User: An isoleucine, one of two side by side in a loop, marks a site flanked by aspartates on the nonstructural protein from Microviridae sp. How does this 77-residue minibinder meet it?

Target: MGVHAPSSSIKGHNMTNQMYSIYDEIIQTYNLPFTAINDADAMRMFYNASLNEDTTLHKSPTDFTLYYVAEYNSDTGSYNNITPPKQIIKLTSLNQQNQINE

Starting binder: MTKQEIIDKFAPTSPSLRAMLARGITQATGEPEAYKRRRLVDHHAEQFAKASGADNRVIRELKRDLGELADRVQRAA

The predicted pose of the binder on its target:
């Protein structure tokens, strides 16, 4: 996934420290996680990834859901897992949300 | 093709790639539901491609060969 992390805000906390993953509901596996500033940023990245016509994400959108999976602490280099992962949005719901803006 | 023939064709030397294919073949051939079986075939072929650096031709051949095996196993079950 060629996901581009946006620039951080004025305060350094919660910038790209939130980690998300695209969950494959059929295979029941999480893809490699990516960082985002917040849920909205992660949803934009998820939608943009789904636009690549060569991907299973594009071909089978009903099978994929975005989750918030961890927080990374840049002061200590440690992760705090979100247990259980927090469901953010199904790809089909995100596609519906974005149809007006396309 | 059989499970062993697929492994020998696509991963002739690498123990880690052979193990990866063996696990993927077991999952795909053991899935009775056709849609999930196809998704497992595609998933494991793509994981193999990522791990091995295989080009698109090899990926398509693996999807075909594994898909045919998995479908045949389930028809016989």
């Amino acid at each position: 996934m060629g996901v581009h992390a946006p620039s951080s805000s004025i305060k350094g906390h919660n910038m790209t420290n939130q980690m998300y993953s695209i969950y494959d509901e059929i295979i029941q596996t999480y893809n490699l996680p990516f960082t985002a500033i917040n849920d909205a940023d992660a949803m934009r990245m998820f939608y943009n990834a789904s636009l690549n016509e060569d991907t299973t994400l594009h071909k089978s959108p009903t099978d994929f859901t975005l989750y918030y999976v961890a927080e990374y602490n840049s002061d200590t280099g440690s992760y705090n897992n979100i247990t259980p992962p927090k469901q953010i949005i199904k790809l089909t719901s995100l596609n519906q949300q974005n149809q007006i803006n396309e | 093709m059989t499970k062993q023939e697929i492994i020998d064709k696509f991963a002739p030397t690498s123990p880690s790639l052979r193990a990866m294919l063996a696990r993927g073949i077991t999952q795909a051939t053991g899935e009775p539901e056709a849609y999930k079986r196809r998704r497992l075939v595609d998933h494991h072929a793509e994981q193999f491609a990522k791990a091995s650096g295989a080009d698109n031709r090899v990926i398509r051949e693996l999807k075909r060969d594994l898909g045919e095996l998995a479908d045949r196993v389930q028809r016989a079950a």

Model: Mainly through helix 3, where binder Arg39 forms salt bridges with target Asp24 and Asp63, and neighboring side chains rest against target Ile26 and Ile27. Every verdict on binding comes from a prediction, so structures and outcomes alike are computed, not measured. Each round changes the template, meaning the best design so far.

User: Binder Lys36 lies against target Ile26. What does K36M do?

Model: It brings a large predicted loss, and the binder can no longer be placed reliably. Methionine keeps a long chain but drops the positive charge, which may matter near this acidic patch.

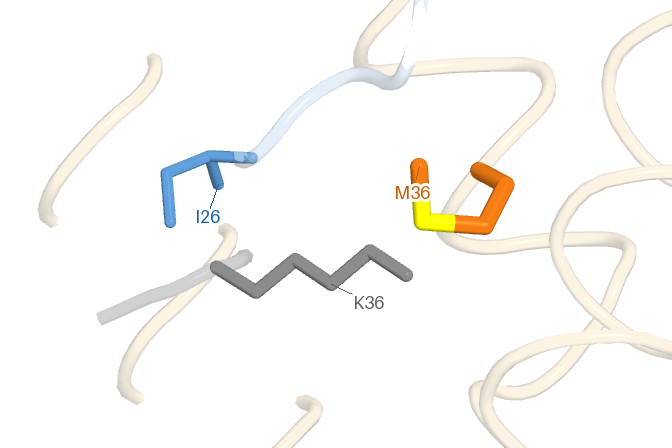
K36M is overlaid on the template's pose beside target Ile26, with the old side chain gray, the new one orange and the target residue blue. In every panel, a dashed line is a polar contact in that particular model; the discussion ignores those that don't recur across predictions.

User: Besides its salt bridges, binder Arg39 touches target Ile26, Ile27, Thr56 and Phe64. What about R39H?

Model: It ranks about the same, so the template stays. His39 hydrogen-bonds to target Asp24 and Asp63 and still meets Ile26 and Phe64. Elsewhere, binder Lys36 reaches target Ile27, while binder Asp42 and His43 gain hydrogen bonds to target Thr56 and Asn31, respectively. Together these may offset the lost salt bridges.

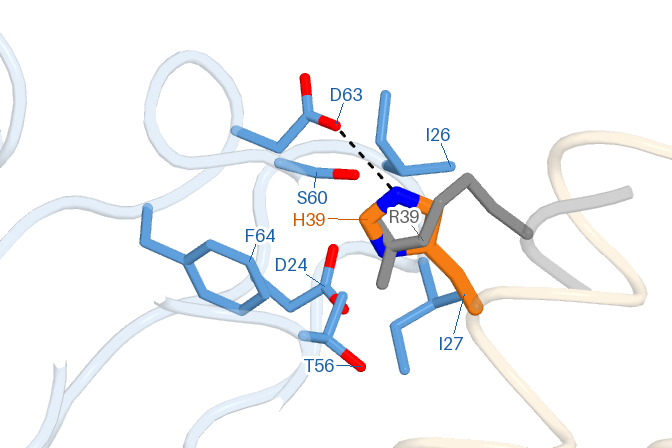
R39H is shown among target Asp24, Ile26, Asp63 and Phe64.

User: And R39Y, putting a different ring in that arginine's place?

Model: Predicted affinity decreases sharply, and no dependable binding arrangement emerges. Tyrosine is bulkier than histidine, and its hydroxyl probably cannot bridge the target's aspartates in the same way.

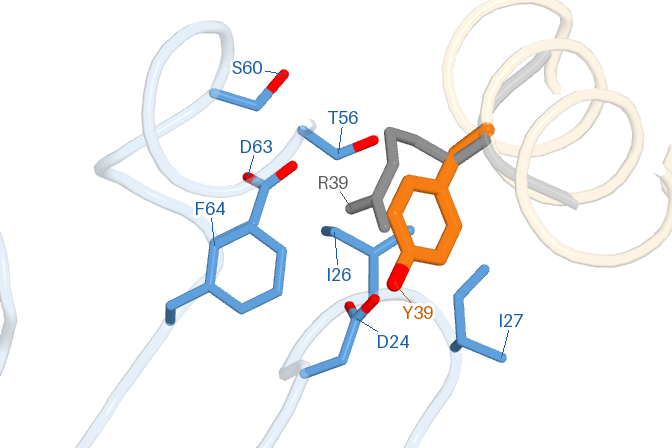
R39Y is overlaid on the template's pose near target Asp24, Ile26, Ile27 and Asp63.

User: Binder Leu40 touches target Ile27, and binder Glu46 hydrogen-bonds to target Thr56. How does L40I+E46K fare?

Model: It ranks far lower, with no trustworthy placement to inspect. Branching nearer the backbone might spoil the fit at 40, or lysine might fail to replace glutamate as a hydrogen-bond acceptor. The round cannot separate these effects.

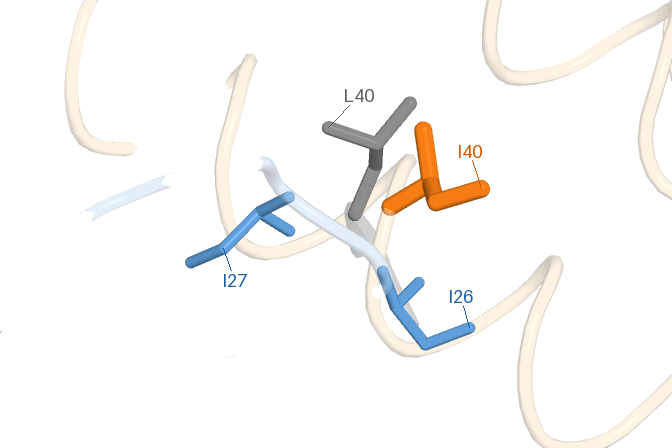
L40I is shown beside target Ile26 and Ile27.

User: What if R39M replaces the binder's salt-bridging arginine?

Model: The calculation strongly disfavors it and leaves the binder's position uncertain. Methionine is long and flexible but cannot donate side-chain hydrogen bonds, which suggests that nonpolar contact alone is insufficient beside the target's aspartates.

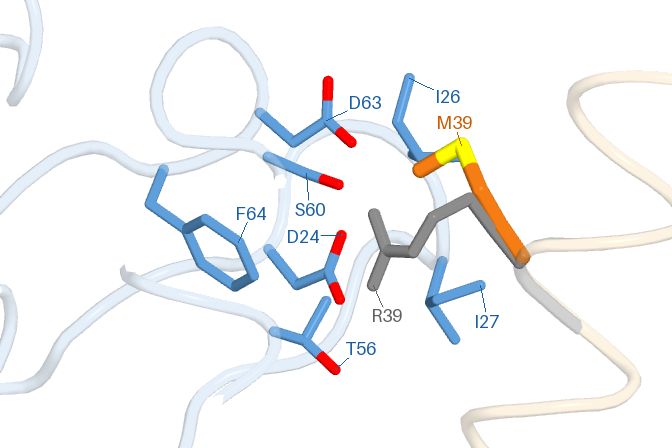
R39M is overlaid on the template's pose near target Asp24, Thr56, Asp63 and Phe64.

User: R39S+H43V changes that arginine along with binder His43, which leans on target Ile27. What happens?

Model: A large predicted loss follows, without a reliable model of the complex. Serine is probably too short to span the aspartates, and valine may fit the target loop poorly, but neither change is tested alone.

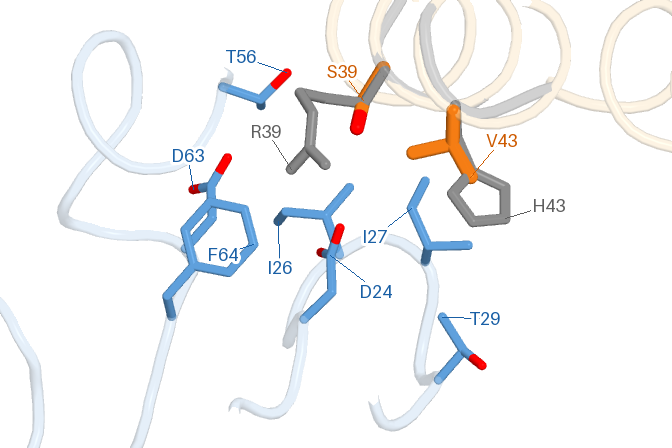
R39S+H43V is overlaid on the template's pose near target Asp24, Ile27, Thr29 and Asp63.

User: And R39N+H43L, at the same two positions?

Model: This pair also ranks far lower, and its contacts cannot be read with confidence. Asparagine can donate hydrogen bonds but may lack the geometry needed, while leucine removes a polar ring. Either could be responsible, and the starting design remains the template.

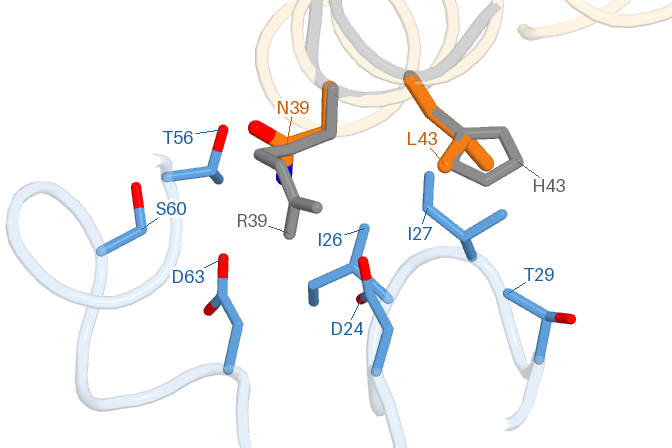
R39N+H43L is overlaid on the template's pose near target Asp24, Ile27, Ser60 and Asp63.

User: Binder Met20 in helix 2 and Ile59 in helix 4 have no steady contact with the target. What does M20F+I59M do?

Model: It gives a large predicted gain and becomes the template. Binder Phe20 rests against target Leu32, and binder Met59 lies along target Asp54. Binder His43 gains a hydrogen bond to target Asn31 and binder Arg39 fits against target Asp24, although binder Tyr35 loses its hold on target Asp63. The aromatic ring and longer methionine plausibly widen the interface beyond helix 3, but neither can take the credit alone.

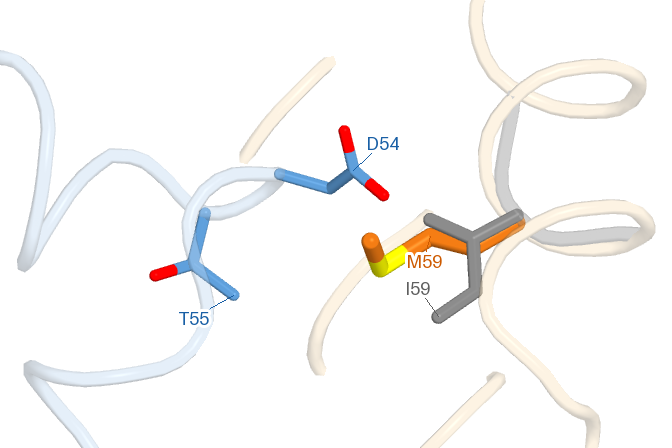
I59M is shown near target Asp54 and Thr55, with the old binder overlaid on the new pose.

User: Binder Lys63 hydrogen-bonds to the backbone of target Asp54 and sits near target Lys59. How does K63M compare?

Model: Predicted affinity increases, and the change is carried into the template. Met63 only grazes target Asp54, so new contact explains little. More likely, removing the repulsion between the lysines outweighs losing the hydrogen bond.

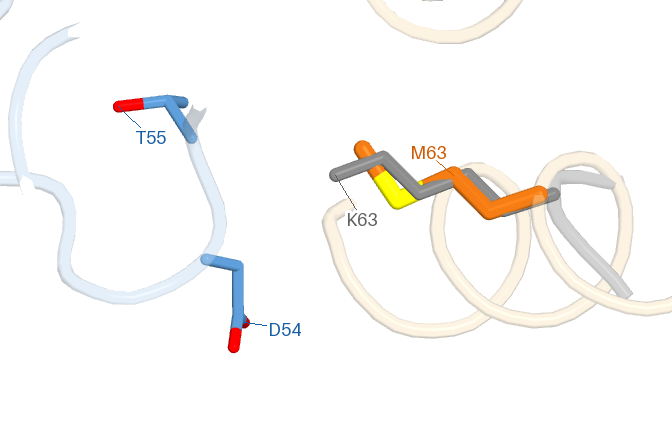
K63M is shown beside target Asp54 and Thr55.

User: Next door, binder Arg64 makes no lasting target contact. What about R64A?

Model: The ranking is essentially unchanged, and the template keeps arginine. Alanine does not engage the target either, so this side chain probably contributes little to the interface.

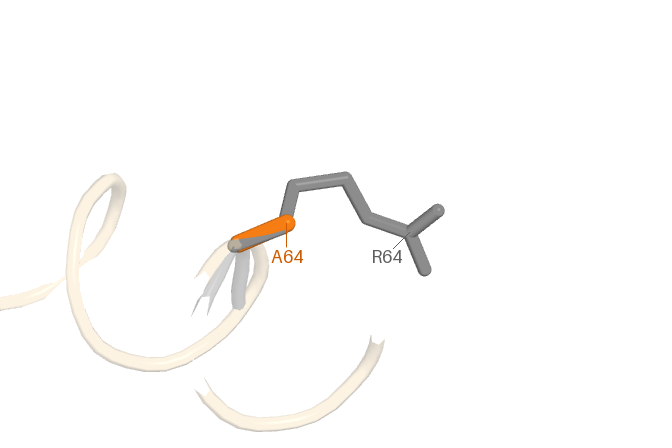
R64A is shown with no target residue near enough to draw.

User: Binder Gln27, in helix 2, also lacks a steady partner on the target. What does Q27H do?

Model: It ranks lower. His27 just brushes target Thr29, while binder Arg39 loses its close fit against target Asp24 and a hydrogen bond to target Ser60. The ring may disturb the interface indirectly, though its own faint contact does not explain the result.

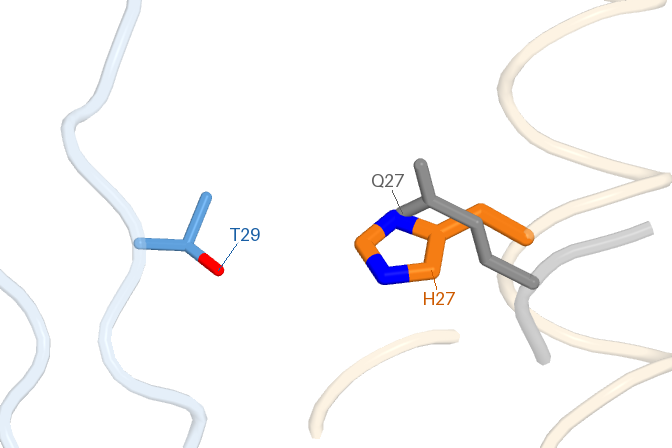
Q27H is shown beside target Thr29.

User: Binder Leu40 and His43 both touch target Ile27, and His43 hydrogen-bonds to target Asn31. How does L40V+H43R fare?

Model: It is strongly disfavored by the calculation. Val40 still meets target Ile27, whereas Arg43 keeps the bond to target Asn31 but trades Ile27 for Phe64. A smaller side chain at 40 and a redirected one at 43 may leave that isoleucine less well covered, though their shares are unknown.

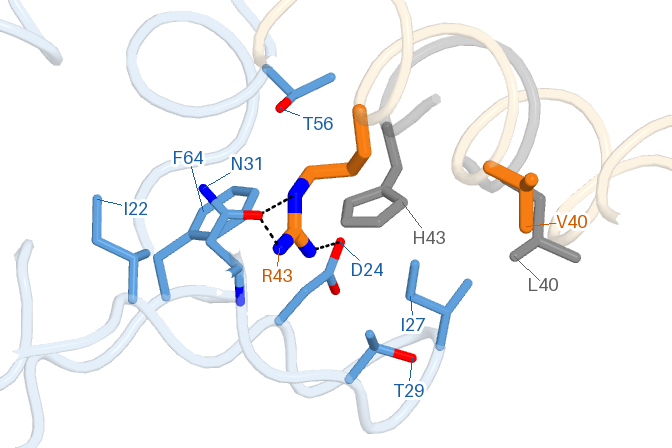
L40V+H43R is shown among target Ile27, Asn31, Phe64 and their neighbors.

User: What about T26D, at a binder helix 2 position with no regular target contact?

Model: There is no clear predicted gain or loss, and the template stays. Aspartate finds no partner either, so its charge is presumably too far from the target to matter much.

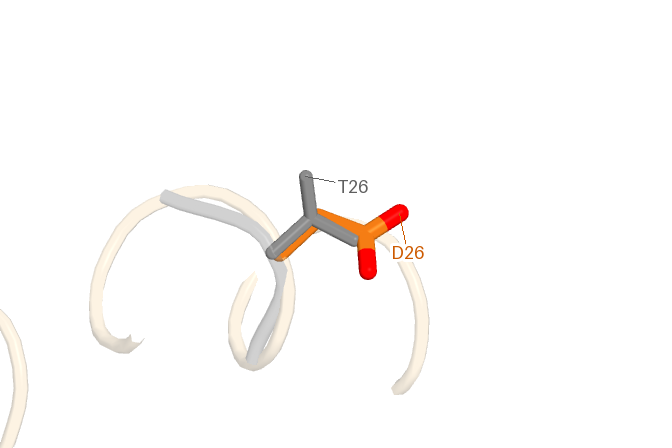
T26D is shown with no target residue within drawing range.

User: Binder Gln47 lies against target Asn31 and Leu32 and hydrogen-bonds to the Leu32 backbone. What does Q47I do?

Model: Predicted affinity decreases greatly. Ile47 makes no steady contact, and binder Phe20, Lys36 and Arg39 lose their close fits against target Leu32, Ile27 and Asp24, respectively. Binder Tyr35 and Lys36 regain target Asp63 and Ile26, apparently without compensating. Glutamine's amide probably secures the target loop in a way a nonpolar side chain cannot.

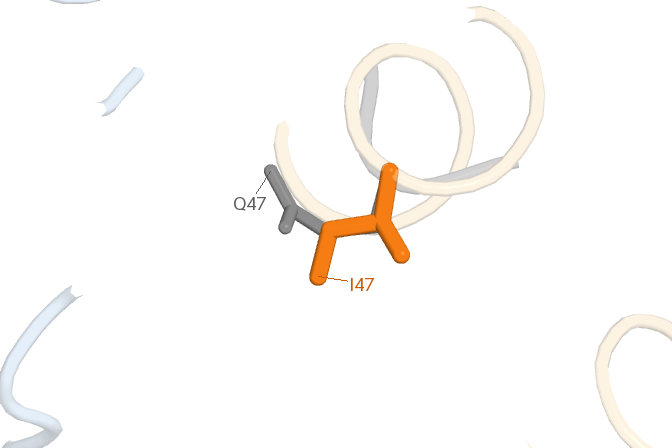
Q47I is shown with the old binder overlaid on the new pose and no target residue near enough to draw.

User: E46N+Q47A changes that glutamine and binder Glu46, which touches target Thr55 and hydrogen-bonds to the side chain and backbone of target Thr56. What follows?

Model: The design ranks far lower. Neither new residue holds a contact, the binder shifts, and its Phe20 again leaves target Leu32. Both replacements are probably too short to reach their former partners, although the separate costs are unresolved.

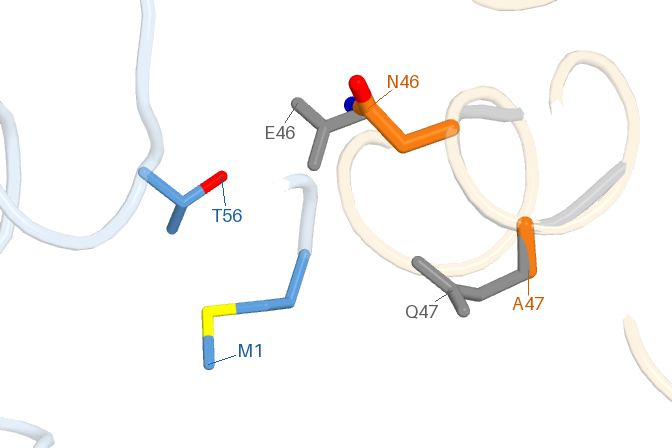
E46N+Q47A is shown with target Met1 and Thr56, the old binder overlaid on the new pose.

User: Q47N+A51L changes the same glutamine plus binder Ala51, which only skims target Leu32. How does it compare?

Model: The predicted loss is large. Both new side chains touch target Leu32, but the hydrogen bond to its backbone is gone, as is its contact with binder Phe20. The shorter amide may not reach the backbone, and the added leucine may crowd out the phenylalanine.

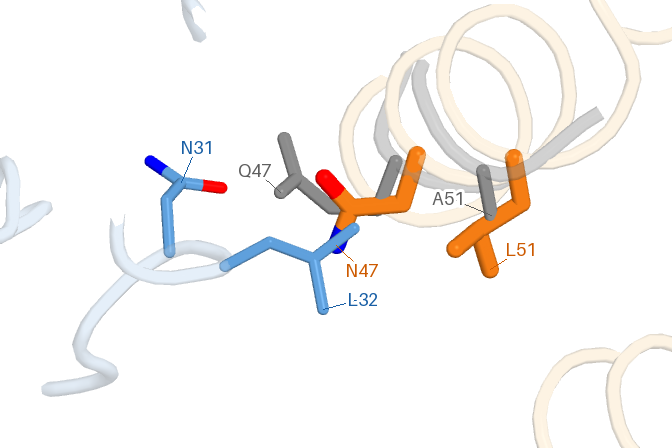
Q47N+A51L is shown beside target Asn31 and Leu32.

User: Which design is best overall?

Model: The template carrying M20F+I59M+K63M, which ranks far higher than the start and has a confidently predicted interface.

Final binder: MTKQEIIDKFAPTSPSLRAFLARGITQATGEPEAYKRRRLVDHHAEQFAKASGADNRVMRELMRDLGELADRVQRAA

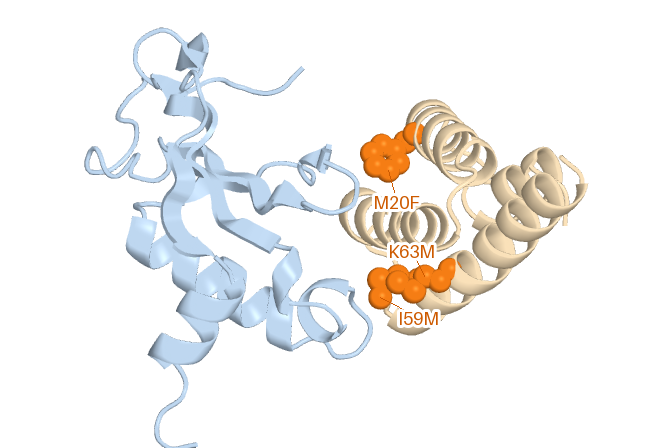
The final complex is shown with the target pale blue, the binder pale orange and the side chains changed by M20F+I59M+K63M as orange spheres.

User: So what does this target want from a binder?

Model: The predictions favor a central helix that combines well-placed polar groups with cover for the target's loop isoleucines. At binder position 39, they favor a side chain that can bond to target Asp24 and Asp63 together: arginine, or about equally histidine in the starting design. Binder Tyr35, Lys36, Leu40 and His43 cover target Ile26 and Ile27. Farther along, the long polar side chains of binder Glu46 and Gln47 reach the target backbone at Thr56 and Leu32.

Around that helix, the calculation favors binder Phe20 and Met59 as a pair, meeting target Leu32 and Asp54, and uncharged methionine at binder position 63, near target Lys59. Binder Asn56 and Arg60 also bond to target Asp54, though no round tests them.

The changes to avoid, by these predictions, are tyrosine or methionine at binder position 39, methionine at 36, histidine at 27 and isoleucine at 47. The paired changes involving 40, 43, 46 or 47 are all disfavored too, so the predictions favor preserving helix 3's contacts and extending the interface from the helices beside it.